Substitutions in an antibody Fv against an ester cyclase

The target is an ester cyclase from the Bacteroidota/Chlorobiota group: MNKESFLREFMEEVWNEKNFDKIEKYIHNQYTIHLDPGDLWEGKTLSRLEFKNRMELGSFGPFPDMNFEITSAIEDENYVAVTWILTGTNFGKIGEHPPTKKAINTKGITIYHFKDNLINGHTQIFDRKIVMKQLGFI

The starting Fv, numbered sequentially along its heavy (H:) and light (L:) chains: VH: QVQLVQSGAEVKKPGASVKVSCKAFGYTFLISSIHWVRQAPGQGLEWVGWIRPITGRTNYAQKFQGRVTMTRDTSISTAYMELSRLRSDDTAVYYCARRIYGNPGEIIWGQGTMVTVSS VL: DIQMTQSPSSVSASVGDRVTIACRASESIMKFLNWYQQRPGKAPQLLIYAASKLGSGVPSRFSGSGSGTDFTLTINSLQPEDFATYYCQQSFEYPYTFGGGTKLEIK

Here is the predicted structure of the unmutated complex.
């Protein structure tokens, strides 16, 4: 299985299906967030448990129906670069803000880093202010 | 209190189509995939495929590719499985099932829909 | 497709007995194996997920073990309500295939 297909399975099973037991199938035991402006874990290396907790608290808590659609992908030896569309509905609180029940629809670019045929980090850019505007916070 | 309630039994002739419904009760309809599993009389379980309600994306077992179509209507929290060009060996109970979000130890099953294909 | 082979296909046992059912995958599925119980005329119910973790509300007399290709369901101190058919299912990759089933008869 090439890295693009492996990454597409990861996005479907873990992010879109919320099957957190599958993290160990796809994610290296050390996962580094190299670049992700506005992310609390930017520059840190996470264990699989920390990776799962980041997903639950930061993404699926506020947006239980969060869904990624990969729109394009480019594979290199140790990387898969993807563009994506992210959708979800704000059914959970965000910090002190109660649920707004408003939808989000945003786009981004992620370069996934590979080690030992597992995903071990990412470099990601997307405009977090667009999300805040959609939720009515700004 | 998530429930899956399926449509009633169906009797069909070979070559016809059948469409089984699976209505979810609870606001979690969009969050998890709905899987379809069938069981011929006196036989084991066979995975047919899934549909992801929020996007409508599907994944079918290769055996059913080209004959099965899974759809949903999010406004009434209902998933559908349609099987075309029916044969006598499609006679089975068809179940829908879903994993409870956040609880990997809980799977909810519909009551099953008997589909009988006979001339 | 990953093929799942169960053994035995049937077993007879008495109340209070210990029963062991085996499931083998045609290739490694890590720990991604479920066990289901199906009573006559009923939908299946989850017993074990992730090879060894009890489903919600499942009695502790049920246990699962294994990883890779070889898995075991064990029922300690068999009860009258345990007569049923038992299925393993891999949840490692689609299609999520089932074993052929093991029918447990209680004497």
């Amino acid at each position: 299985m090439n890295k693009e297909s492996f990454l597409r399975e990861f996005m479907e099973e873990v992010w879109n299906e919320k099957n957190f037991d599958k993290i160990e199938k796809y994610i290296h035991n050390q996962y580094t967030i190299h670049l992700d402006p506005g992310d609390l874990w930017e520059g840190k290396t996470l264990s699989r448990l920390e990776f799962k907790n980041r997903m639950e608290l930061g993404s699926f808590g506020p947006f239980p129906d969060m869904n990624f659609e990969i729109t394009s992908a480019i594979e290199d030896e140790n990387y898969v670069a993807v563009t994506w569309i992210l959708t979800g509905t704000n059914f959970g609180k965000i910090g002190e803000h109660p649920p707004t029940k408003k939808a989000i629809n945003t786009k981004g670019i992620t370069i996934y880093h590979f080690k030992d045929n597992l995903i071990n980090g990412h470099t990601q850019i997307f405009d977090r202010k667009i999300v805040m505007k959609q939720l009515g916070f700004i | 209190q998530v429930q899956l309630v399926q449509s009633g039994a169906e009797v069909k002739k070979p070559g016809a189509s059948v469409k089984v419904s699976c209505k979810a009760f609870g606001y979690t309809f969009l969050i998890s995939s709905i899987h379809w599993v069938r069981q011929a009389p006196g036989q084991g379980l066979e995975w047919v495929g899934w549909i992801r309600p929020i996007t409508g994306r599907t994944n079918y077992a290769q055996k059913f590719q080209g004959r099965v179509t899974m759809t949903r209507d999010t406004s009434i929290s209902t998933a559908y499985m349609e099987l075309s060009r029916l044969r006598s060996d499609d006679t089975a109970v068809y179940y829908c099932a879903r994993r409870i979000y956040g609880n990997p130890g809980e799977i909810i099953w519909g009551q099953g829909t008997m589909v009988t294909v006979s001339s | 497709d990953i093929q799942m082979t169960q053994s035995p296909s049937s077993v007879s046992a008495s109340v209070g007995d210990r029963v062991t059912i085996a499931c083998r995958a045609s290739e490694s599925i890590m720990k991604f194996l479920n066990w289901y119980q199906q009573r006559p005329g009923k939908a299946p119910q989850l017993l074990i997920y992730a090879a060894s973790k009890l489903g919600s509300g499942v009695p502790s007399r049920f246990s699962g073990s294994g990883s890779g290709t070889d898995f075991t369901l064990t029922i300690n101190s068999l009860q009258p309500e345990d007569f049923a058919t038992y299925y393993c299912q891999q949840s490692f990759e689609y299609p999520y295939t089932f074993g052929g089933g093991t029918k447990l008869e209680i004497k």

Every structure and effect on binding here is a computational prediction, not a measurement.

Does H:Ser33Gly + H:Arg99His + L:Tyr96Phe improve binding? In the starting design, the first parent sequence, H:Ser33 hydrogen-bonds to target Glu17, H:Arg99 to the backbone of target Lys18, and L:Tyr96 to target Glu13 and Lys22. No, predicted binding is far worse, and no reliable pose emerges. Removing two hydroxyls and shortening the arginine probably costs several hydrogen bonds at once.

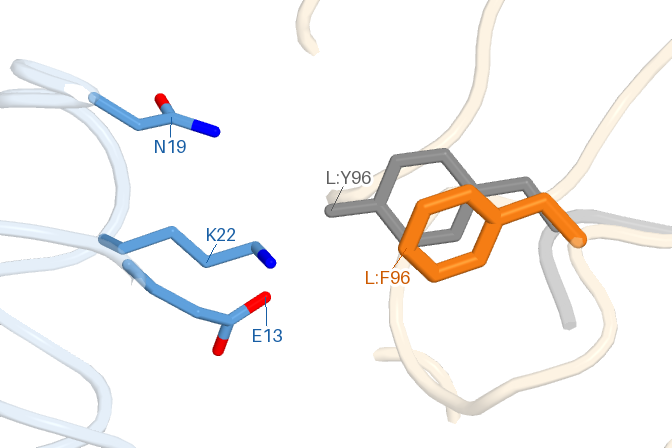
L:Tyr96Phe is overlaid on the parent pose, with the old side chain gray, the new one orange, and target Glu13, Asn19 and Lys22 blue. The close-ups each come from a single predicted structure, whose polar contacts are dashed; the text goes by what most predictions agree on, which may be fewer bonds.

Does H:Ile31Phe + L:Phe32Gln + L:Phe92Tyr reduce affinity? H:Ile31 rests against target Pro64 and Asp65, L:Phe32 against target Asp21, Lys22 and Lys25, and L:Phe92 against target Lys25. No, predicted affinity seems steady, and the parent sequence stays. H:Phe31 and L:Tyr92 preserve the old contacts. L:Gln32 still touches target Lys22 and hydrogen-bonds to Glu24 and the Asp21 backbone, which may offset the missing ring.

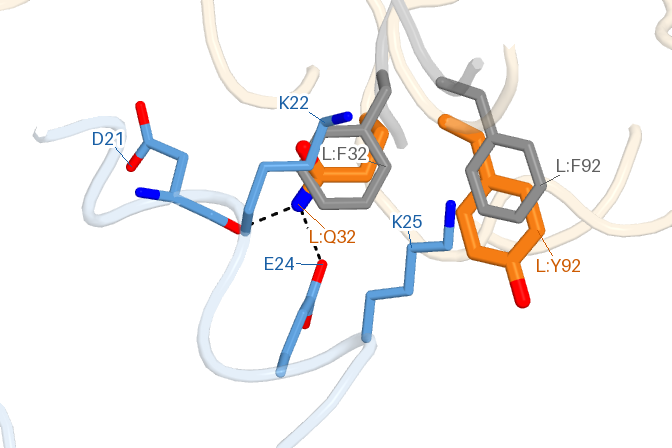
L:Phe32Gln + L:Phe92Tyr are shown with target Asp21, Lys22, Glu24 and Lys25.

In which direction does H:Arg52Gln + H:Arg99Tyr + L:Phe92Asp push binding? H:Arg52 forms salt bridges with target Glu12 and Glu17, H:Arg99 bonds to the target's Lys18 backbone, and L:Phe92 lies against target Lys25. Sharply downward, the prediction says. The variant cannot be placed with confidence, but losing a positive charge between two glutamates is a plausible contributor.

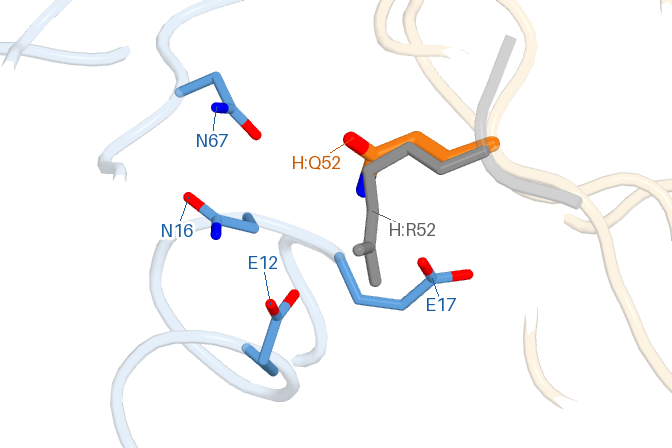
H:Arg52Gln is overlaid on the parent pose beside target Glu12, Asn16, Glu17 and Asn67.

Suppose H:Ile31Leu + H:Tyr101Ala + L:Phe32Asp were present: would this be a poorer binder? H:Ile31 meets target Pro64 and Asp65, H:Tyr101 target Lys18 and Pro64, and L:Phe32 target Asp21, Lys22 and Lys25. Yes, a far poorer one is predicted, with no dependable pose. Losing two rings probably strips away packing, and the new aspartate may repel target Asp21.

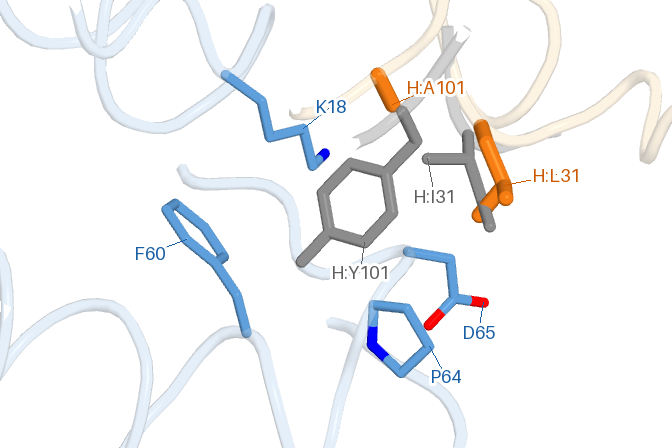
H:Ile31Leu + H:Tyr101Ala are shown with target Lys18, Phe60, Pro64 and Asp65.

Any binding penalty from H:Arg52Thr + H:Tyr101Phe + L:Ala50His? H:Arg52 bridges target Glu12 and Glu17, H:Tyr101 leans on target Lys18 and Pro64, and L:Ala50 only grazes target Asp21. Yes, a large predicted penalty, and the pose is uncertain. Threonine lacks arginine's reach and charge, a likely cause, although the other substitutions may contribute.

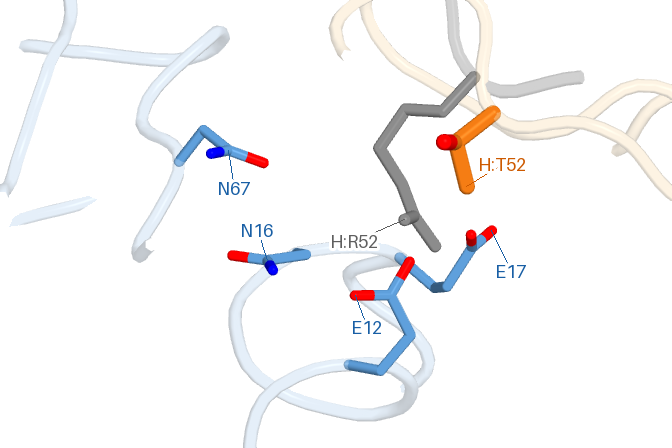
H:Arg52Thr is shown with target Glu12, Asn16, Glu17 and Asn67.

Is H:Arg57Lys + H:Tyr101Lys + L:Glu93Asp affinity-enhancing, affinity-reducing or neutral? H:Arg57 just brushes target Glu12 and Glu69, H:Tyr101 contacts target Lys18 and Pro64, and L:Glu93 hardly reaches target Lys25. It is computed to be affinity-enhancing, and the variant becomes the parent sequence. H:Lys57 forms a salt bridge with target Glu12, and L:Asp93 forms one with target Lys25, despite sitting near target Glu9. H:Lys101 lies against target Phe60, and L:Tyr94 gains a hydrogen bond to target Glu13. Better charge pairing may explain the gain.

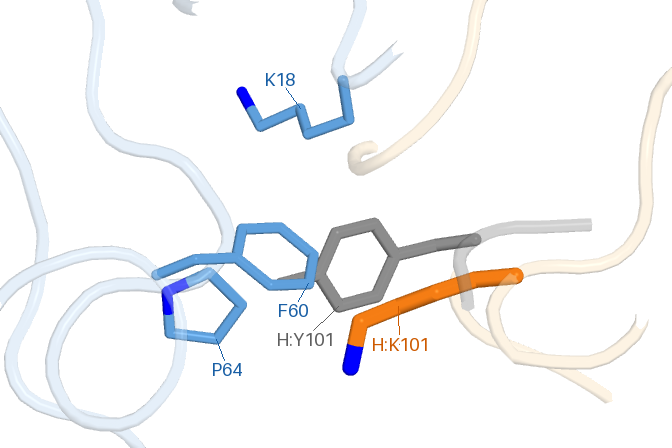
H:Tyr101Lys is shown with target Lys18, Phe60 and Pro64.

Does H:Lys57Asn + L:Phe32Arg + L:Asp93Gln improve binding? H:Lys57 and L:Asp93 pair with target Glu12 and Lys25 respectively, while L:Phe32 covers target Asp21, Lys22 and Lys25. No, modelled binding is much worse, with no trustworthy pose. Neutral amides cannot keep the two salt bridges, and arginine may be unwelcome beside two target lysines.

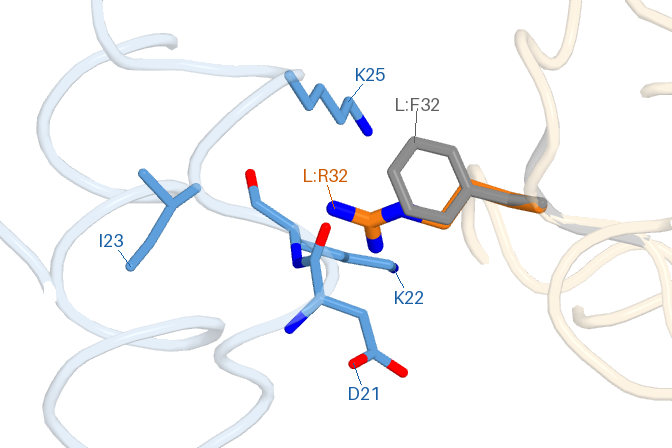
L:Phe32Arg is overlaid on the parent pose beside target Asp21, Lys22, Ile23 and Lys25.

Does H:Ile31Leu + H:Lys101Tyr + L:Ser91Asp reduce affinity? H:Ile31 touches target Pro64, H:Lys101 touches target Phe60, and the L:Ser91 backbone hydrogen-bonds to target Lys22. Yes, predicted affinity seems to decrease. H:Leu31 shifts to target Asp65, H:Tyr101 returns to target Lys18 and Pro64, and L:Asp91 keeps the backbone bond. L:Lys53 gains a salt bridge to target Asp21, but L:Asp93 loses its bridge to target Lys25, perhaps an unfavorable exchange.

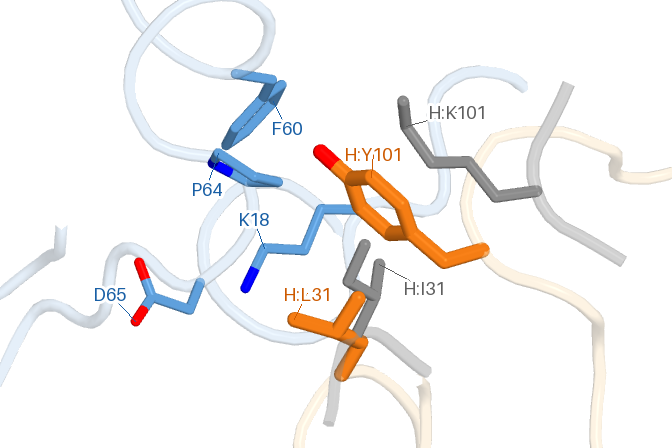
H:Ile31Leu + H:Lys101Tyr are shown with target Lys18, Phe60, Pro64 and Asp65.

In which direction does H:Ile31Leu + H:Ile54Leu + L:Ser91Thr push binding? The isoleucines touch target Pro64 and Asp65 respectively, and the L:Ser91 backbone bonds to target Lys22. Upward, by prediction, and all three enter the parent sequence. H:Leu31 spans target Pro64 and Asp65, H:Leu54 moves to target Asn67, and L:Thr91 retains the backbone bond. These conservative changes may refine the fit, though H:Leu31 also appears in two poorer variants and cannot take sole credit.

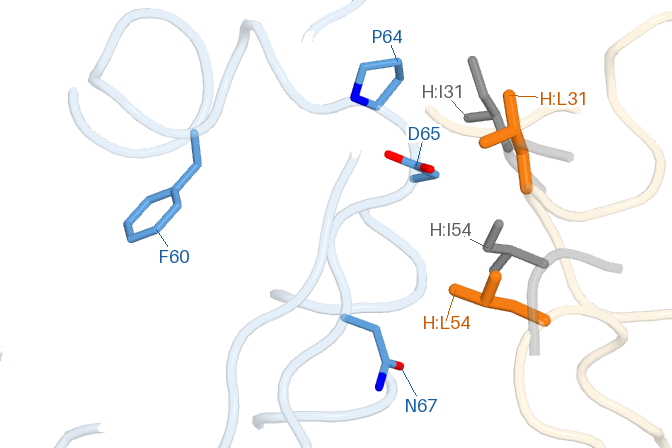
H:Ile31Leu + H:Ile54Leu are shown with target Phe60, Pro64, Asp65 and Asn67.

Would H:Arg52Gln + H:Lys57Arg + L:Tyr94Ile make this a poorer binder? H:Arg52 pairs with target Glu12 and Glu17, H:Lys57 with target Glu12, and L:Tyr94 hydrogen-bonds to target Glu13. Yes, a poorer one is expected. H:Arg57 keeps the salt bridge and adds a hydrogen bond to target Asn67, but H:Gln52 scarcely reaches the glutamates, L:Ile94 makes no lasting contact, and L:Tyr96 loses its bond to target Lys22. A weaker hold on the acidic patch is the likely reason.

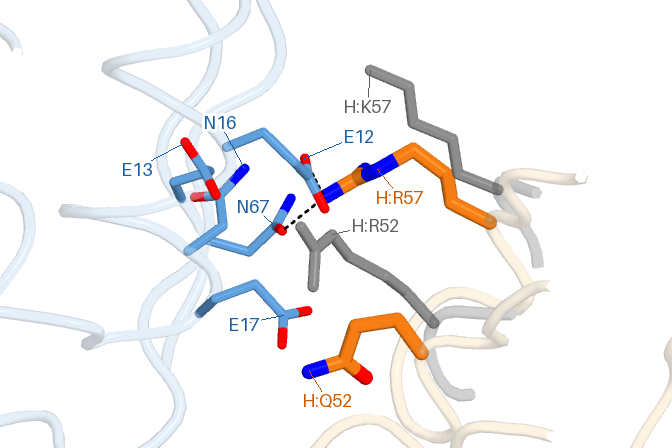
H:Arg52Gln + H:Lys57Arg are shown with target Glu12, Glu13, Asn16, Glu17 and Asn67.

Any binding penalty from H:Ser32Arg + H:Arg52Tyr + L:Thr91Glu? H:Ser32 skims target Glu17, H:Arg52 bridges target Glu12 and Glu17, and the L:Thr91 backbone bonds to target Lys22. Yes, a severe computed penalty, with no convincing pose. Tyrosine cannot supply the salt bridges, and the new arginine apparently does not compensate.

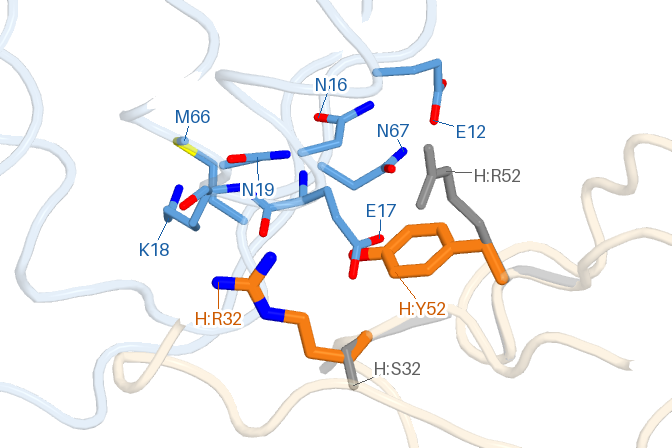
H:Ser32Arg + H:Arg52Tyr are overlaid on the parent pose near target residues including Glu12, Asn16, Glu17 and Lys18.

Is H:Leu30Ile + H:Lys57Arg + H:Ile100Lys affinity-enhancing, affinity-reducing or neutral? H:Lys57 pairs with target Glu12, while H:Leu30 and H:Ile100 have no consistent target contact. It is predicted to be affinity-enhancing, and the variant becomes the parent sequence. H:Arg57 adds packing to the salt bridge, and H:Ile30 and H:Lys100 still lack stable contacts. H:Gly102 gains a backbone-to-backbone hydrogen bond with target Glu17, while H:Ser33 loses its bond to that residue and H:Leu54 eases off target Asn67. The benefit may be partly indirect, through a shift in the loop carrying H:Gly102.

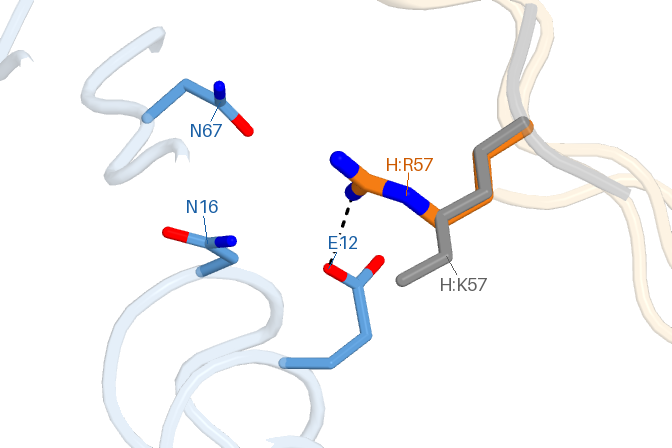
H:Lys57Arg is shown with target Glu12, Asn16 and Asn67.

Does H:Leu54Ile + L:Thr91Leu + L:Tyr94Val improve binding? H:Leu54 lightly touches target Asp65 and Asn67, the L:Thr91 backbone bonds to target Lys22, and L:Tyr94 bonds to target Glu13. No, it makes predicted binding worse. H:Ile54 settles against target Asp65 and L:Leu91 keeps the backbone bond, but L:Val94 loses contact, and packing on target Pro64 and Glu12 thins. As with isoleucine at L:94, the missing hydrogen bond is a suspect.

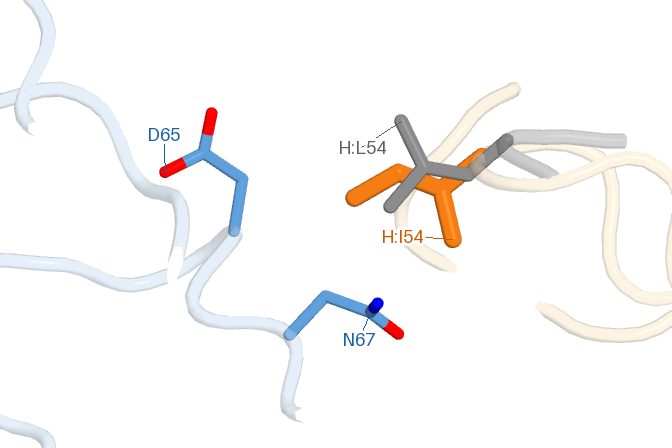
H:Leu54Ile is shown with target Asp65 and Asn67.

Does H:Leu31Ile + H:Lys100Ile + L:Asp93Glu reduce affinity? H:Leu31 rests on target Pro64 and Asp65, H:Lys100 has no regular target partner, and L:Asp93 pairs with target Lys25. Yes, modelled affinity seems to fall steeply, although each substitution restores a starting residue. H:Ile31 loses its packing, L:Glu93 only grazes target Lys25, and H:Lys101 and H:Gly102 lose their bonds to the target backbone at Asn16 and Glu17. Side-chain shape and loop positioning probably both matter.

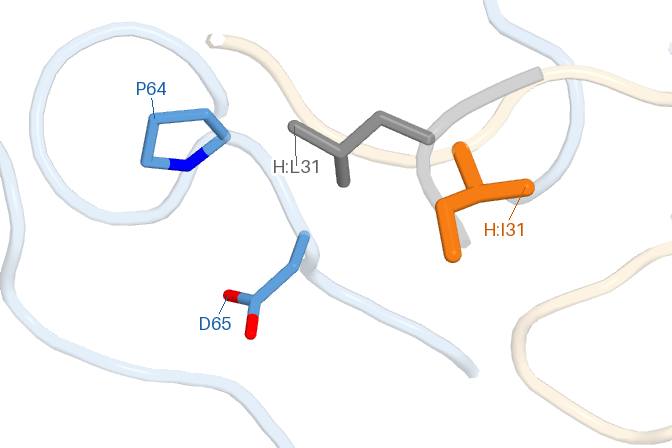
H:Leu31Ile is shown with target Pro64 and Asp65.

In which direction does H:Arg99Thr + L:Met30Arg + L:Phe32Glu push binding? H:Arg99 now hydrogen-bonds to target Asn19, L:Met30 lies along target Glu24 and Lys25, and L:Phe32 covers target Asp21 and Lys22. Far downward, in the prediction. L:Arg30 and L:Glu32 gain salt bridges to target Glu24 and Lys22 respectively, but L:Arg30 sits near target Arg48, H:Thr99 disengages, and L:Tyr96 loses its bond to target Lys22. Repulsion and lost hydrogen bonds may outweigh the new charge pairs.

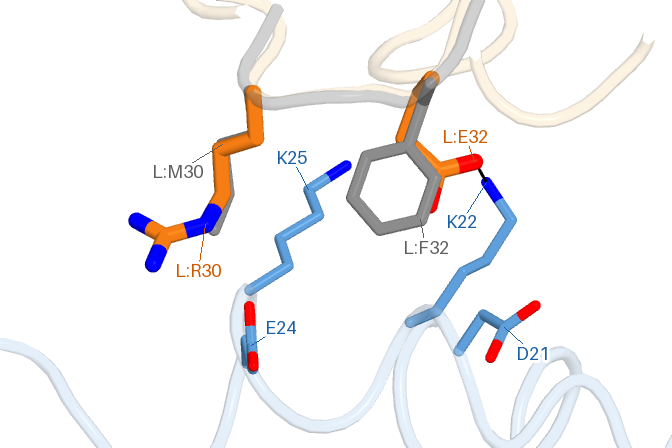
L:Met30Arg + L:Phe32Glu are shown with target Asp21, Lys22, Glu24 and Lys25.

The best design, from the twelfth trial, has a confidently modelled interface and is predicted to bind far better than the start: VH: QVQLVQSGAEVKKPGASVKVSCKAFGYTFILSSIHWVRQAPGQGLEWVGWIRPLTGRTNYAQKFQGRVTMTRDTSISTAYMELSRLRSDDTAVYYCARRKKGNPGEIIWGQGTMVTVSS VL: DIQMTQSPSSVSASVGDRVTIACRASESIMKFLNWYQQRPGKAPQLLIYAASKLGSGVPSRFSGSGSGTDFTLTINSLQPEDFATYYCQQTFDYPYTFGGGTKLEIK

It carries H:Leu30Ile + H:Ile31Leu + H:Ile54Leu + H:Ile100Lys + H:Tyr101Lys + L:Ser91Thr + L:Glu93Asp, with H:57 back at its original arginine.

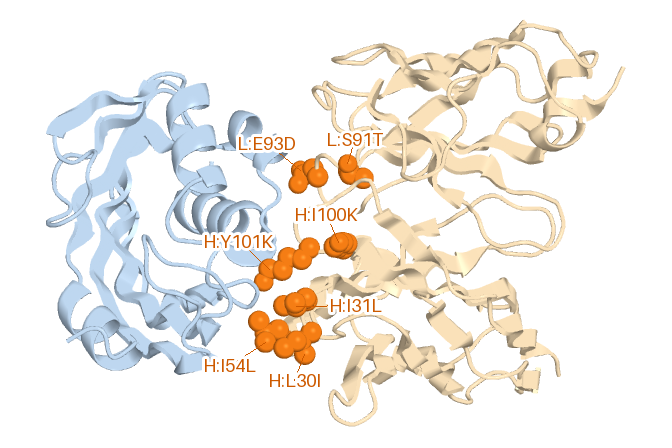
The final complex shows the target in pale blue and the binder in pale orange, with side chains that differ from the start as orange spheres.

Against this target, the predictions favor long positive side chains facing its Glu12, Glu13 and Glu17: arginine at H:52, and arginine or lysine at H:57. They also favor hydrogen bonds from L:Tyr94 and L:Tyr96 to target Glu13, H:Arg99 to target Asn19, and H:Lys101 and H:Gly102 to the target backbone at Asn16 and Glu17, perhaps aided by H:Lys100. The preferred packing puts H:Leu31 on target Pro64 and Asp65, and L:Met30, L:Phe32 and L:Phe92 along the target helix from Asp21 to Lys25, where the short acidic L:Asp93 pairs with target Lys25. Serine or threonine suits L:91.

The predictions argue against replacing H:Arg52, H:Arg99 or either tyrosine, enlarging L:91 beyond threonine, or placing a charge at L:32, which faces mixed charges and appears to tolerate neutral glutamine. Because every trial changes three residues together, each single-position preference remains an inference.